Mutations in a minibinder against a Helicobacter CoA-binding domain protein

The target is a CoA-binding domain-containing protein from an unclassified Helicobacter.

Target sequence: MLDIKTALQEAKKIAIVGLSPDESKDSHQVGKYLQKIGYQIIPIYPKGENILGEKVYQELLEAIEDQKPDIVVVFRKAQACLQIALEVLKAKILPKVFWMQLGIWNPDARNILESKGIEVIENKCIKIEHQRILGE

Starting binder sequence: VTEDERELLLMLGLNEDAEDYLREADRFNEAIAAARDAGDEDLYLRLIEEFSQFIDESKARSQQ

Predicted starting complex, target first:
């Protein structure tokens, strides 16, 4: 089972579902932090052409097939997470980690993703965990 | 249909008649939760598979 430290050290590409272009949103600040520390960010959002200087994908599966992220971070309601998880599982190459942000967990998404070998993290902020585990 | 629900549908490649999709998706989520709570593992896994197939069929219809 992949631990959080190893997942963060090995990842290069992080897709962020719900990465808002609005700088006041937590999703934007998390994306900005991850980009600053060296990750390639893949924004998935319903509007816009670029966020944080990266091409925006409107459709999740297209983004995953095109970019093959190591981690998929989710800033969407818990009720949507099973549908999002099922979409992730349709990719030819699965991400190693599915990360539901603070306040977000879904036992059904966790169950089906873990059954396919994907590590699932719930109710944690990837920025906070990175700072705690790998930051100074 | 809320704006948040429309945004979810777009992300999944679903683009119209959102109310029918959302109603059926709610039914699946409720049934899946009930099967989990009842400990009926066979039904639980079957319902998740059926939900996945429903999403695929809905996406195919949206791409006409």

All structures and mutational effects described here are computed predictions, not measurements.

The first step is p.Leu12Tyr + p.Arg36Leu + p.Ile55Gln, one mutation in each binder helix. Leu12 rests against target Gln83 and Glu87, Arg36 meets target Pro107 and forms a salt bridge with Asp108, and Ile55 touches target Gln83. The combination is predicted to be strongly deleterious, so the starting sequence remains the working design. The variant cannot be placed reliably on the target, and no single mutation can be blamed.

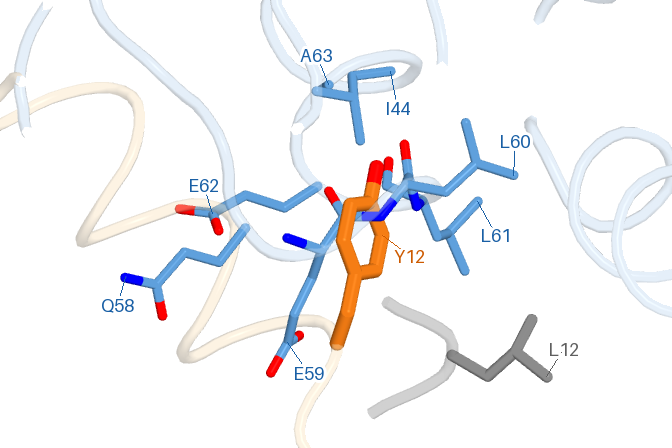
The p.Leu12Tyr variant laid onto the earlier pose, with the old side chain gray, the new one orange, and target residues including Ile44, Leu60 and Leu61 blue. Dashes in these pictures mark polar contacts in a single prediction; the discussion ignores those that don't recur across predictions.

Step 2 makes p.Leu12His alone, replacing the helix 1 leucine beside target Gln83 and Glu87. Predicted affinity is lower, and leucine stays. Histidine keeps both neighbors, but hydrogen bonds are lost between the backbones of binder Met11 and target Leu60 and between binder Tyr21 and target Gln83. A rigid ring may seat the helix less well than leucine does.

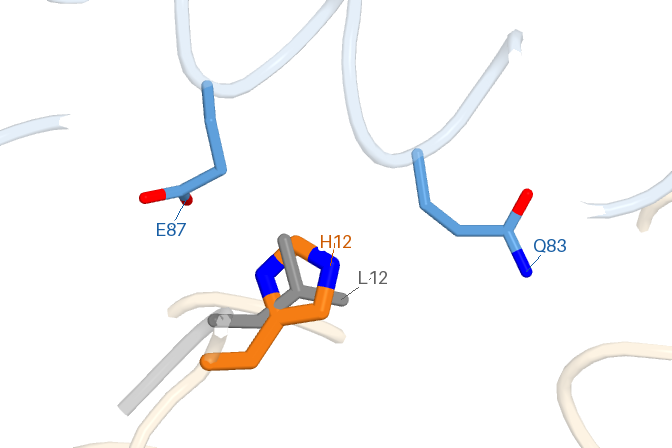
The p.Leu12His mutation beside target Gln83 and Glu87.

Step 3 combines p.Glu7Asp + p.Arg36Asn + p.Phe51Leu. Binder Glu7 pairs with target Arg76, binder Arg36 with target Asp108, and Phe51 in helix 3 covers target Leu82, Gln83 and Leu86. The variant is predicted to bind much more weakly and is dropped. Asp7 preserves its salt bridge, but Asn36 makes no lasting contact, Leu51 loses Gln83, and binder Ile32 leaves Asp108. A loosened hold around Asp108 plausibly contributes.

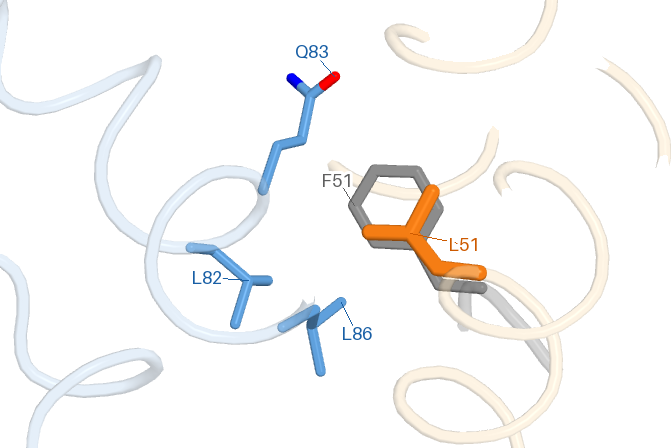
The p.Phe51Leu mutation with target Leu82, Gln83 and Leu86.

In step 4, p.Ala25Glu changes a helix 2 alanine that only grazes target Gln83. Predicted affinity is far lower, so alanine is retained. The glutamate lies against Gln83 and hydrogen-bonds to it, gains that do not explain the result. Crowding, or the cost of partly burying a charge, may outweigh them.

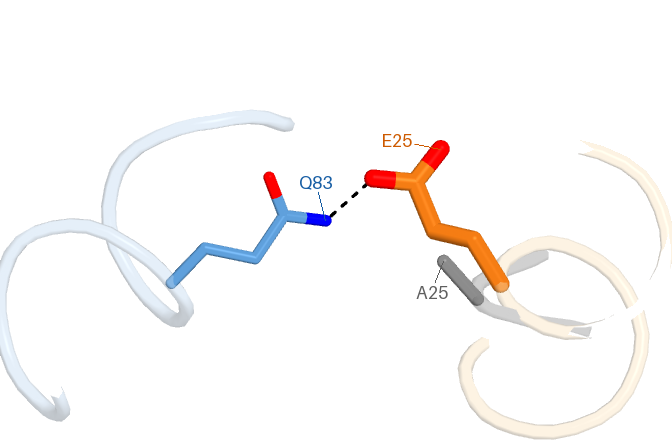
The p.Ala25Glu mutation next to target Gln83.

Step 5 is p.Met11Glu. This helix 1 methionine lies among target Val17, Ile44, Leu60 and Ile84, with a backbone hydrogen bond to Leu60. The mutation is predicted to be beneficial and enters the working design. Glu11 keeps the backbone bond, contacts target Ile44, Tyr45 and Pro46, and forms a salt bridge with Arg76. Binder Glu5 also pairs with target Lys77, and binder Glu7 hydrogen-bonds to target Tyr45. Complementing the nearby positive charge seems worth more than methionine's hydrophobic contacts.

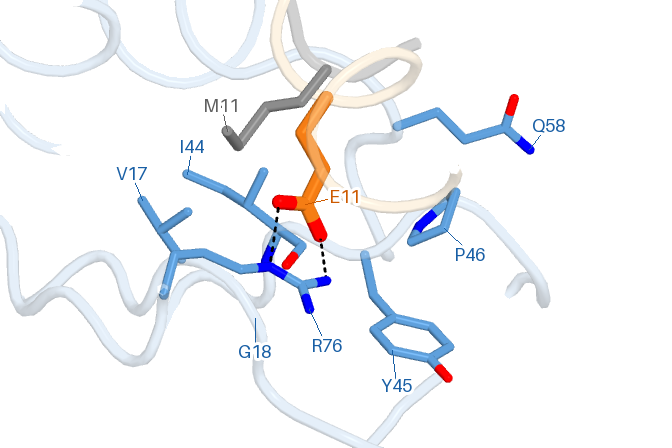
The p.Met11Glu mutation among target Val17, Ile44, Tyr45, Pro46 and Arg76.

Step 6 introduces p.Leu12Phe, where the leucine now touches target Gln83, Ile84 and Glu87. The variant is predicted to bind more weakly and is set aside. Phenylalanine reaches the same residues, while binder Lys59 stops resting against Glu87. As with histidine, the likely problem is shape, since the ring brings bulk without finding a new partner.

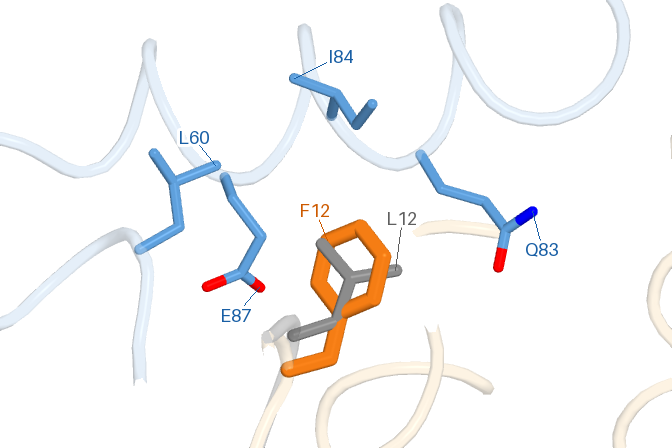
The p.Leu12Phe mutation with target Leu60, Gln83, Ile84 and Glu87.

Step 7 is p.Asn29Glu + p.Leu43Glu + p.Phe51Leu. Asn29 in helix 2 hydrogen-bonds to the backbone of target Gln79, Leu43 has no regular target partner, and Phe51 touches target Leu82 and Gln83. The set is predicted to be neutral and is not adopted. Glu29 bonds to Gln83 instead, Glu43 stays unengaged, and Leu51 meets target Leu82 and Leu86. Leucine thus appears tolerable at position 51, at least in this company.

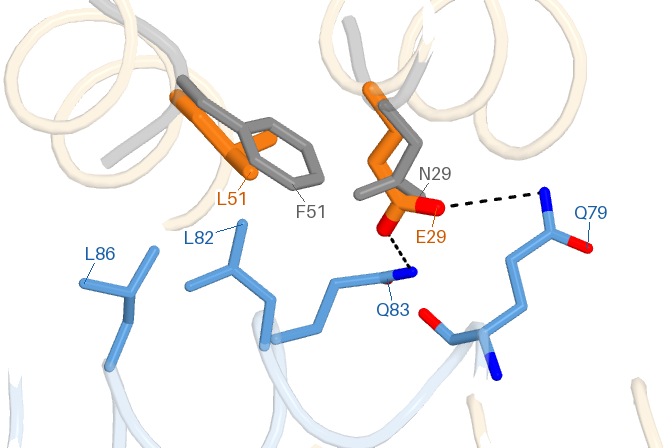
The mutations p.Asn29Glu + p.Phe51Leu with target Gln79, Leu82, Gln83 and Leu86.

Step 8 brings p.Glu24Thr + p.Glu30Gln + p.Tyr44Trp. Neither helix 2 glutamate engages the target consistently, whereas Tyr44 in helix 3 leans on target Asp108 and hydrogen-bonds to it and to Asn111. Predicted affinity is essentially unchanged, and the working design stands. Thr24 and Gln30 remain uninvolved. Trp44 keeps the Asp108 bond and spreads over target Asn111 and Ile112, perhaps compensating for the lost bond to Asn111.

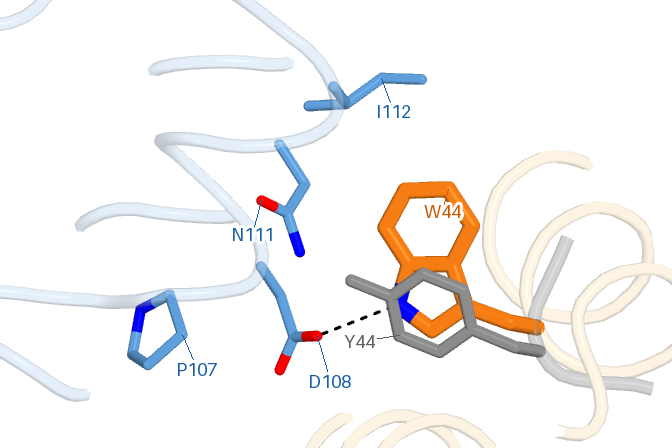
The p.Tyr44Trp mutation beside target Pro107, Asp108, Asn111 and Ile112.

Step 9 joins p.Leu8Phe + p.Leu12Phe + p.Ile48Leu. In helix 1, Leu8 contacts target Arg76, Ala80 and Ile84, and Leu12 contacts target Gln83, Ile84 and Glu87. Ile48 in helix 3 just brushes target Leu86 and Ile112. Much weaker binding is predicted, and the set is discarded. Phe8 adds Gln83 and Leu48 reaches target Leu82 and Ile112, but binder Lys59 again loses its packing against Glu87. Phe12, unfavorable alone, probably accounts for some of the decline.

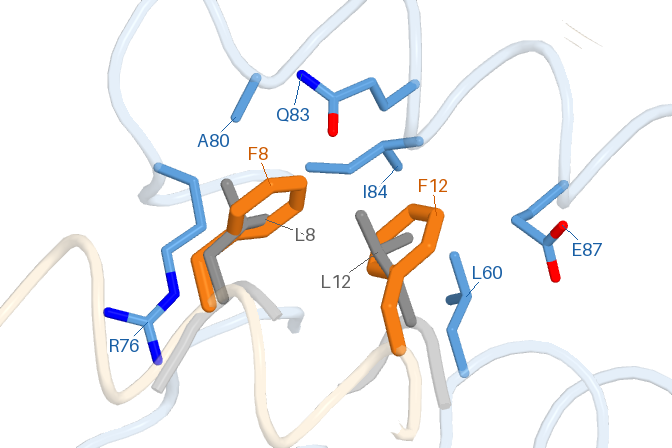
The mutations p.Leu8Phe + p.Leu12Phe with target Arg76, Ala80, Gln83, Ile84 and Glu87.

In step 10, p.Lys59Arg replaces a helix 3 lysine that lies along target Glu87 and pairs with its charge, close to target Lys90. The mutation is predicted to be deleterious, and lysine is kept. Arginine retains the salt bridge but not the packing, and binder Asp56 comes near the like-charged Glu87. Side-chain shape evidently may matter here as well as charge.

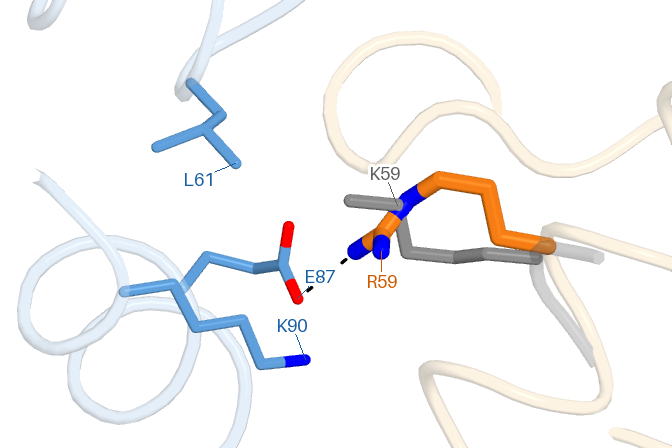
The p.Lys59Arg mutation near target Leu61, Glu87 and Lys90.

Step 11 is p.Glu11Tyr + p.Tyr21Gln + p.Ile48Met. Binder Glu11 pairs with target Arg76, Tyr21 in helix 2 hydrogen-bonds to target Gln83, and Ile48 makes only marginal contact. Predicted affinity is lower, so none is carried forward. Tyr11 fits against target Val17, Ile44 and their neighbors but cannot form the salt bridge. Gln21 disengages, and Met48 reaches target Leu82 and Asp108. The links to target Lys77 and Tyr45 that binder Glu5 and Glu7 gained in step 5 also vanish, suggesting that extra packing does not replace the polar network.

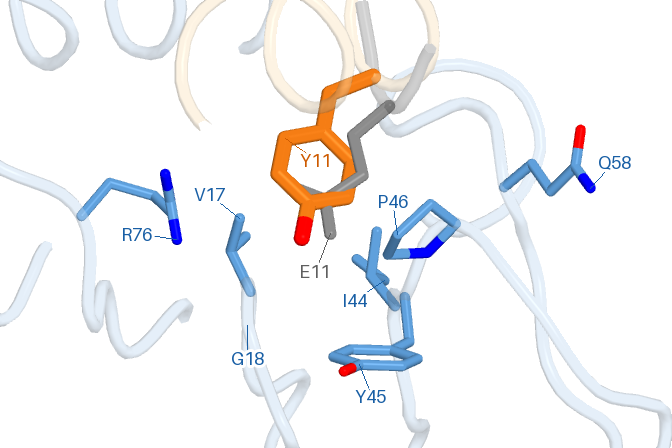
The p.Glu11Tyr mutation among target Val17, Ile44, Tyr45, Pro46 and Arg76.

Step 12 combines p.Asp4Glu + p.Leu8Tyr + p.Asp56Thr. Binder Asp4 now scarcely reaches target Arg76, Leu8 sits on target Arg76, Ala80 and Ile84, and Asp56 in helix 3 forms a salt bridge with target Lys90. The variant is predicted to bind more tightly and becomes the working design. The longer Glu4 hydrogen-bonds to the backbone of target Lys77, Tyr8 lies across Arg76, Lys77 and Ala80, and Thr56 hydrogen-bonds to Lys90. A closer fit around the Lys77 loop is a reasonable explanation, although the three contributions cannot be separated.

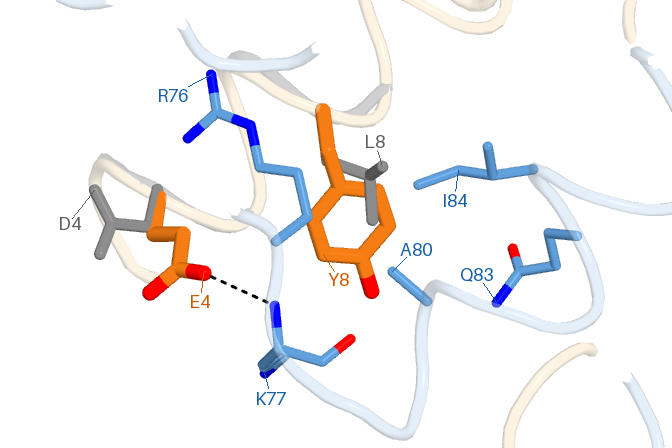
The mutations p.Asp4Glu + p.Leu8Tyr with target Arg76, Lys77, Ala80, Gln83 and Ile84.

Step 13 makes p.Tyr44Arg, at the binder tyrosine that bonds to target Asp108 and Asn111. It is predicted to be strongly deleterious and is not kept. Despite its positive charge, arginine forms no salt bridge with Asp108 and holds only Asn111. Farther away, binder Glu4 and Tyr21 lose their hydrogen bonds to the target. An aromatic ring resting on Asp108 may help position the whole binder.

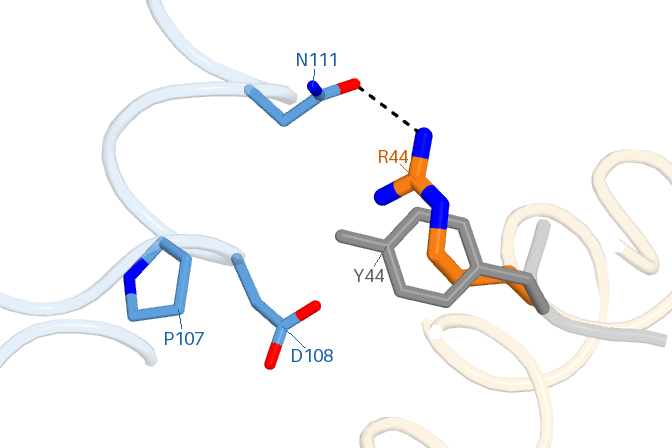
The p.Tyr44Arg mutation beside target Pro107, Asp108 and Asn111.

Step 14 is p.Tyr8Gln + p.Ala33Gln + p.Phe51Gln. Tyr8 covers target Arg76, Lys77 and Ala80, Ala33 in helix 2 skims target Asp108, and Phe51 covers target Leu82, Gln83 and Leu86. Predicted affinity is much lower, and the working design is unchanged. No dependable binding geometry emerges. Exchanging two aromatic rings for flexible amides could remove needed packing at separate sites.

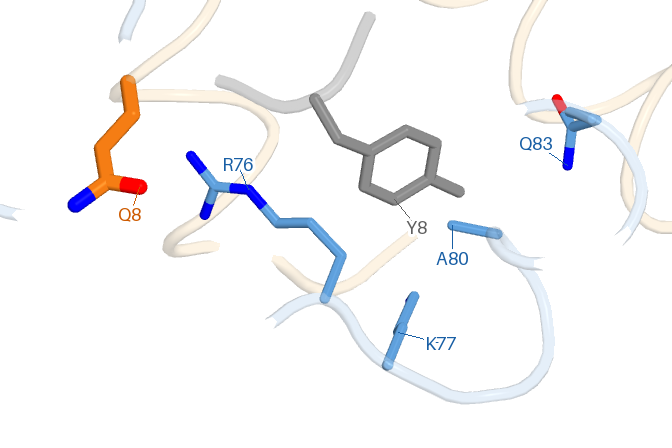
The p.Tyr8Gln variant laid onto the earlier pose, with target Arg76, Lys77, Ala80 and Gln83.

Step 15 alters helix 1 with p.Glu4Asp + p.Glu5Leu + p.Leu10Arg. Both glutamates engage target Lys77, and Leu10 touches target Pro46. The variant is predicted to bind far more weakly and is dropped. Arg10 adds a hydrogen bond to the Pro46 backbone, but binder Asp4, Leu5 and Tyr8 all lose Lys77, and binder Tyr21 leaves target Gln83. Releasing that lysine probably costs more than the new bond returns.

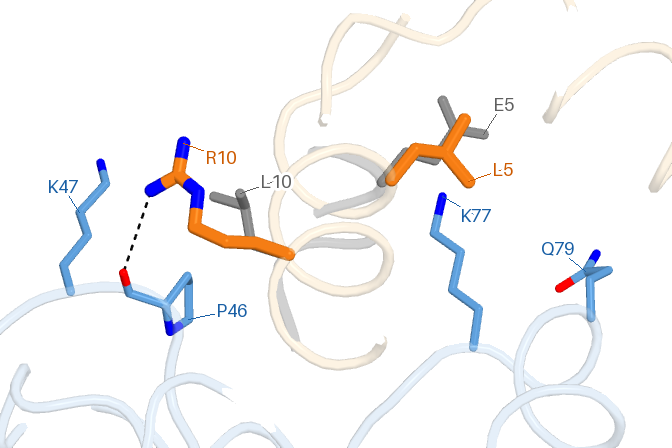
The mutations p.Glu5Leu + p.Leu10Arg with target Pro46, Lys47, Lys77 and Gln79.

Step 16 applies p.Glu11Asn + p.Tyr44Leu + p.Lys59Asn. Binder Glu11 pairs with target Arg76, binder Tyr44 bonds to target Asp108 and Asn111, and binder Lys59 pairs with target Glu59 and Glu87. The set is predicted to be severely deleterious and is rejected. Its placement is too uncertain for contacts to be read, though losing both charges and the ring plausibly weakens several anchors at once.

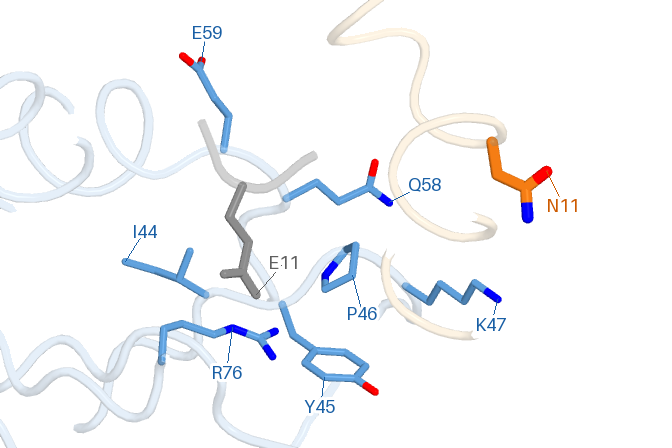
The p.Glu11Asn variant laid onto the earlier pose, near target Ile44, Tyr45, Pro46 and Arg76.

Step 17 is p.Glu5Gln + p.Glu11Met + p.Thr56Asp, the latter two restoring starting residues. Binder Glu5, Glu11 and Thr56 engage target Lys77, Arg76 and Lys90, respectively. Predicted affinity falls steeply, so the working design stays. Asp56 regains its salt bridge and Met11 touches target Val17 and Ile44, but positions 5 and 11 lose their ion pairs, and binder Glu4 and Tyr8 loosen their hold on Lys77. This again suggests that the basic loop favors acidic partners.

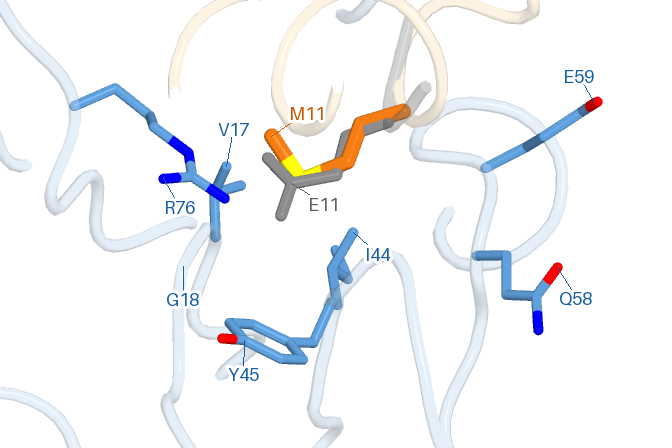
The p.Glu11Met mutation among target Val17, Ile44, Tyr45 and Arg76.

Step 18 introduces p.Glu4Trp + p.Phe51Ile + p.Lys59His. Glu4 bonds to the backbone of target Lys77, Phe51 rests on target Leu82, Gln83 and Leu86, and Lys59 pairs with target Glu59 and Glu87. The variant is predicted to bind much more weakly and is discarded. With no trustworthy arrangement of the complex, contacts cannot show which mutation matters most.

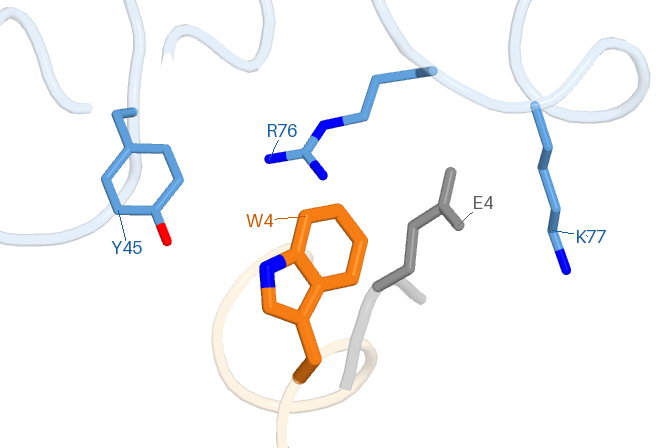
The p.Glu4Trp variant laid onto the earlier pose, with target Tyr45, Arg76 and Lys77.

Step 19 makes p.Tyr44Trp alone, replacing the binder tyrosine bonded to target Asp108 and Asn111. It is predicted to be neutral, and tyrosine remains. As in step 8, tryptophan bonds to Asp108 and lies against it and target Asn111 and Ile112. Either aromatic hydrogen-bond donor seems to serve here.

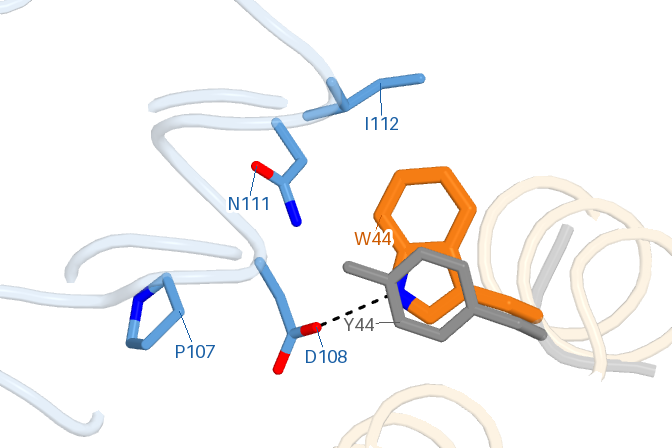
The p.Tyr44Trp mutation with target Pro107, Asp108, Asn111 and Ile112.

The best design overall is that of step 12, which carries p.Asp4Glu + p.Leu8Tyr + p.Met11Glu + p.Asp56Thr and is predicted to bind much more tightly than the starting binder.

Final binder sequence: VTEEEREYLLELGLNEDAEDYLREADRFNEAIAAARDAGDEDLYLRLIEEFSQFITESKARSQQ

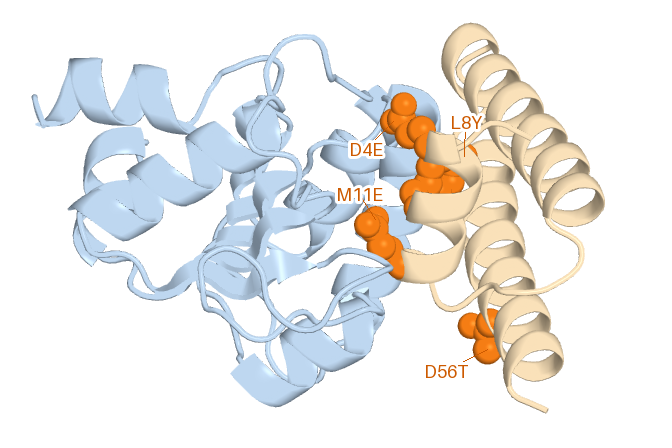
The whole final complex, with the target pale blue, the binder pale orange, and side chains that differ from the start as orange spheres.

The predictions favor an acidic helix 1 facing the target's Arg76 and Lys77 loop. Binder Glu11 has the clearest support, from a single mutation. Glu4, Glu5, Glu7 and Tyr8 complete that binder surface, although they are tested only in combinations. At binder position 12, leucine is preferred against target Gln83, Ile84 and Glu87.

Along helix 3, the predictions favor tyrosine or tryptophan at position 44 for target Asp108, and lysine over arginine at 59 for target Glu87. More tentatively, they support a hydrophobic residue at 51 for target Leu82 and Leu86 and a hydrogen-bonding residue at 56 for target Lys90, with helix 2 supplying Tyr21 for target Gln83 and Arg36 for target Asp108.

The binder changes they disfavor are rings at position 12, glutamate in place of the small Ala25, arginine at 44, and removal of the charges facing the basic loop. A new contact is no assurance of higher predicted affinity, particularly when established polar interactions are lost along with it.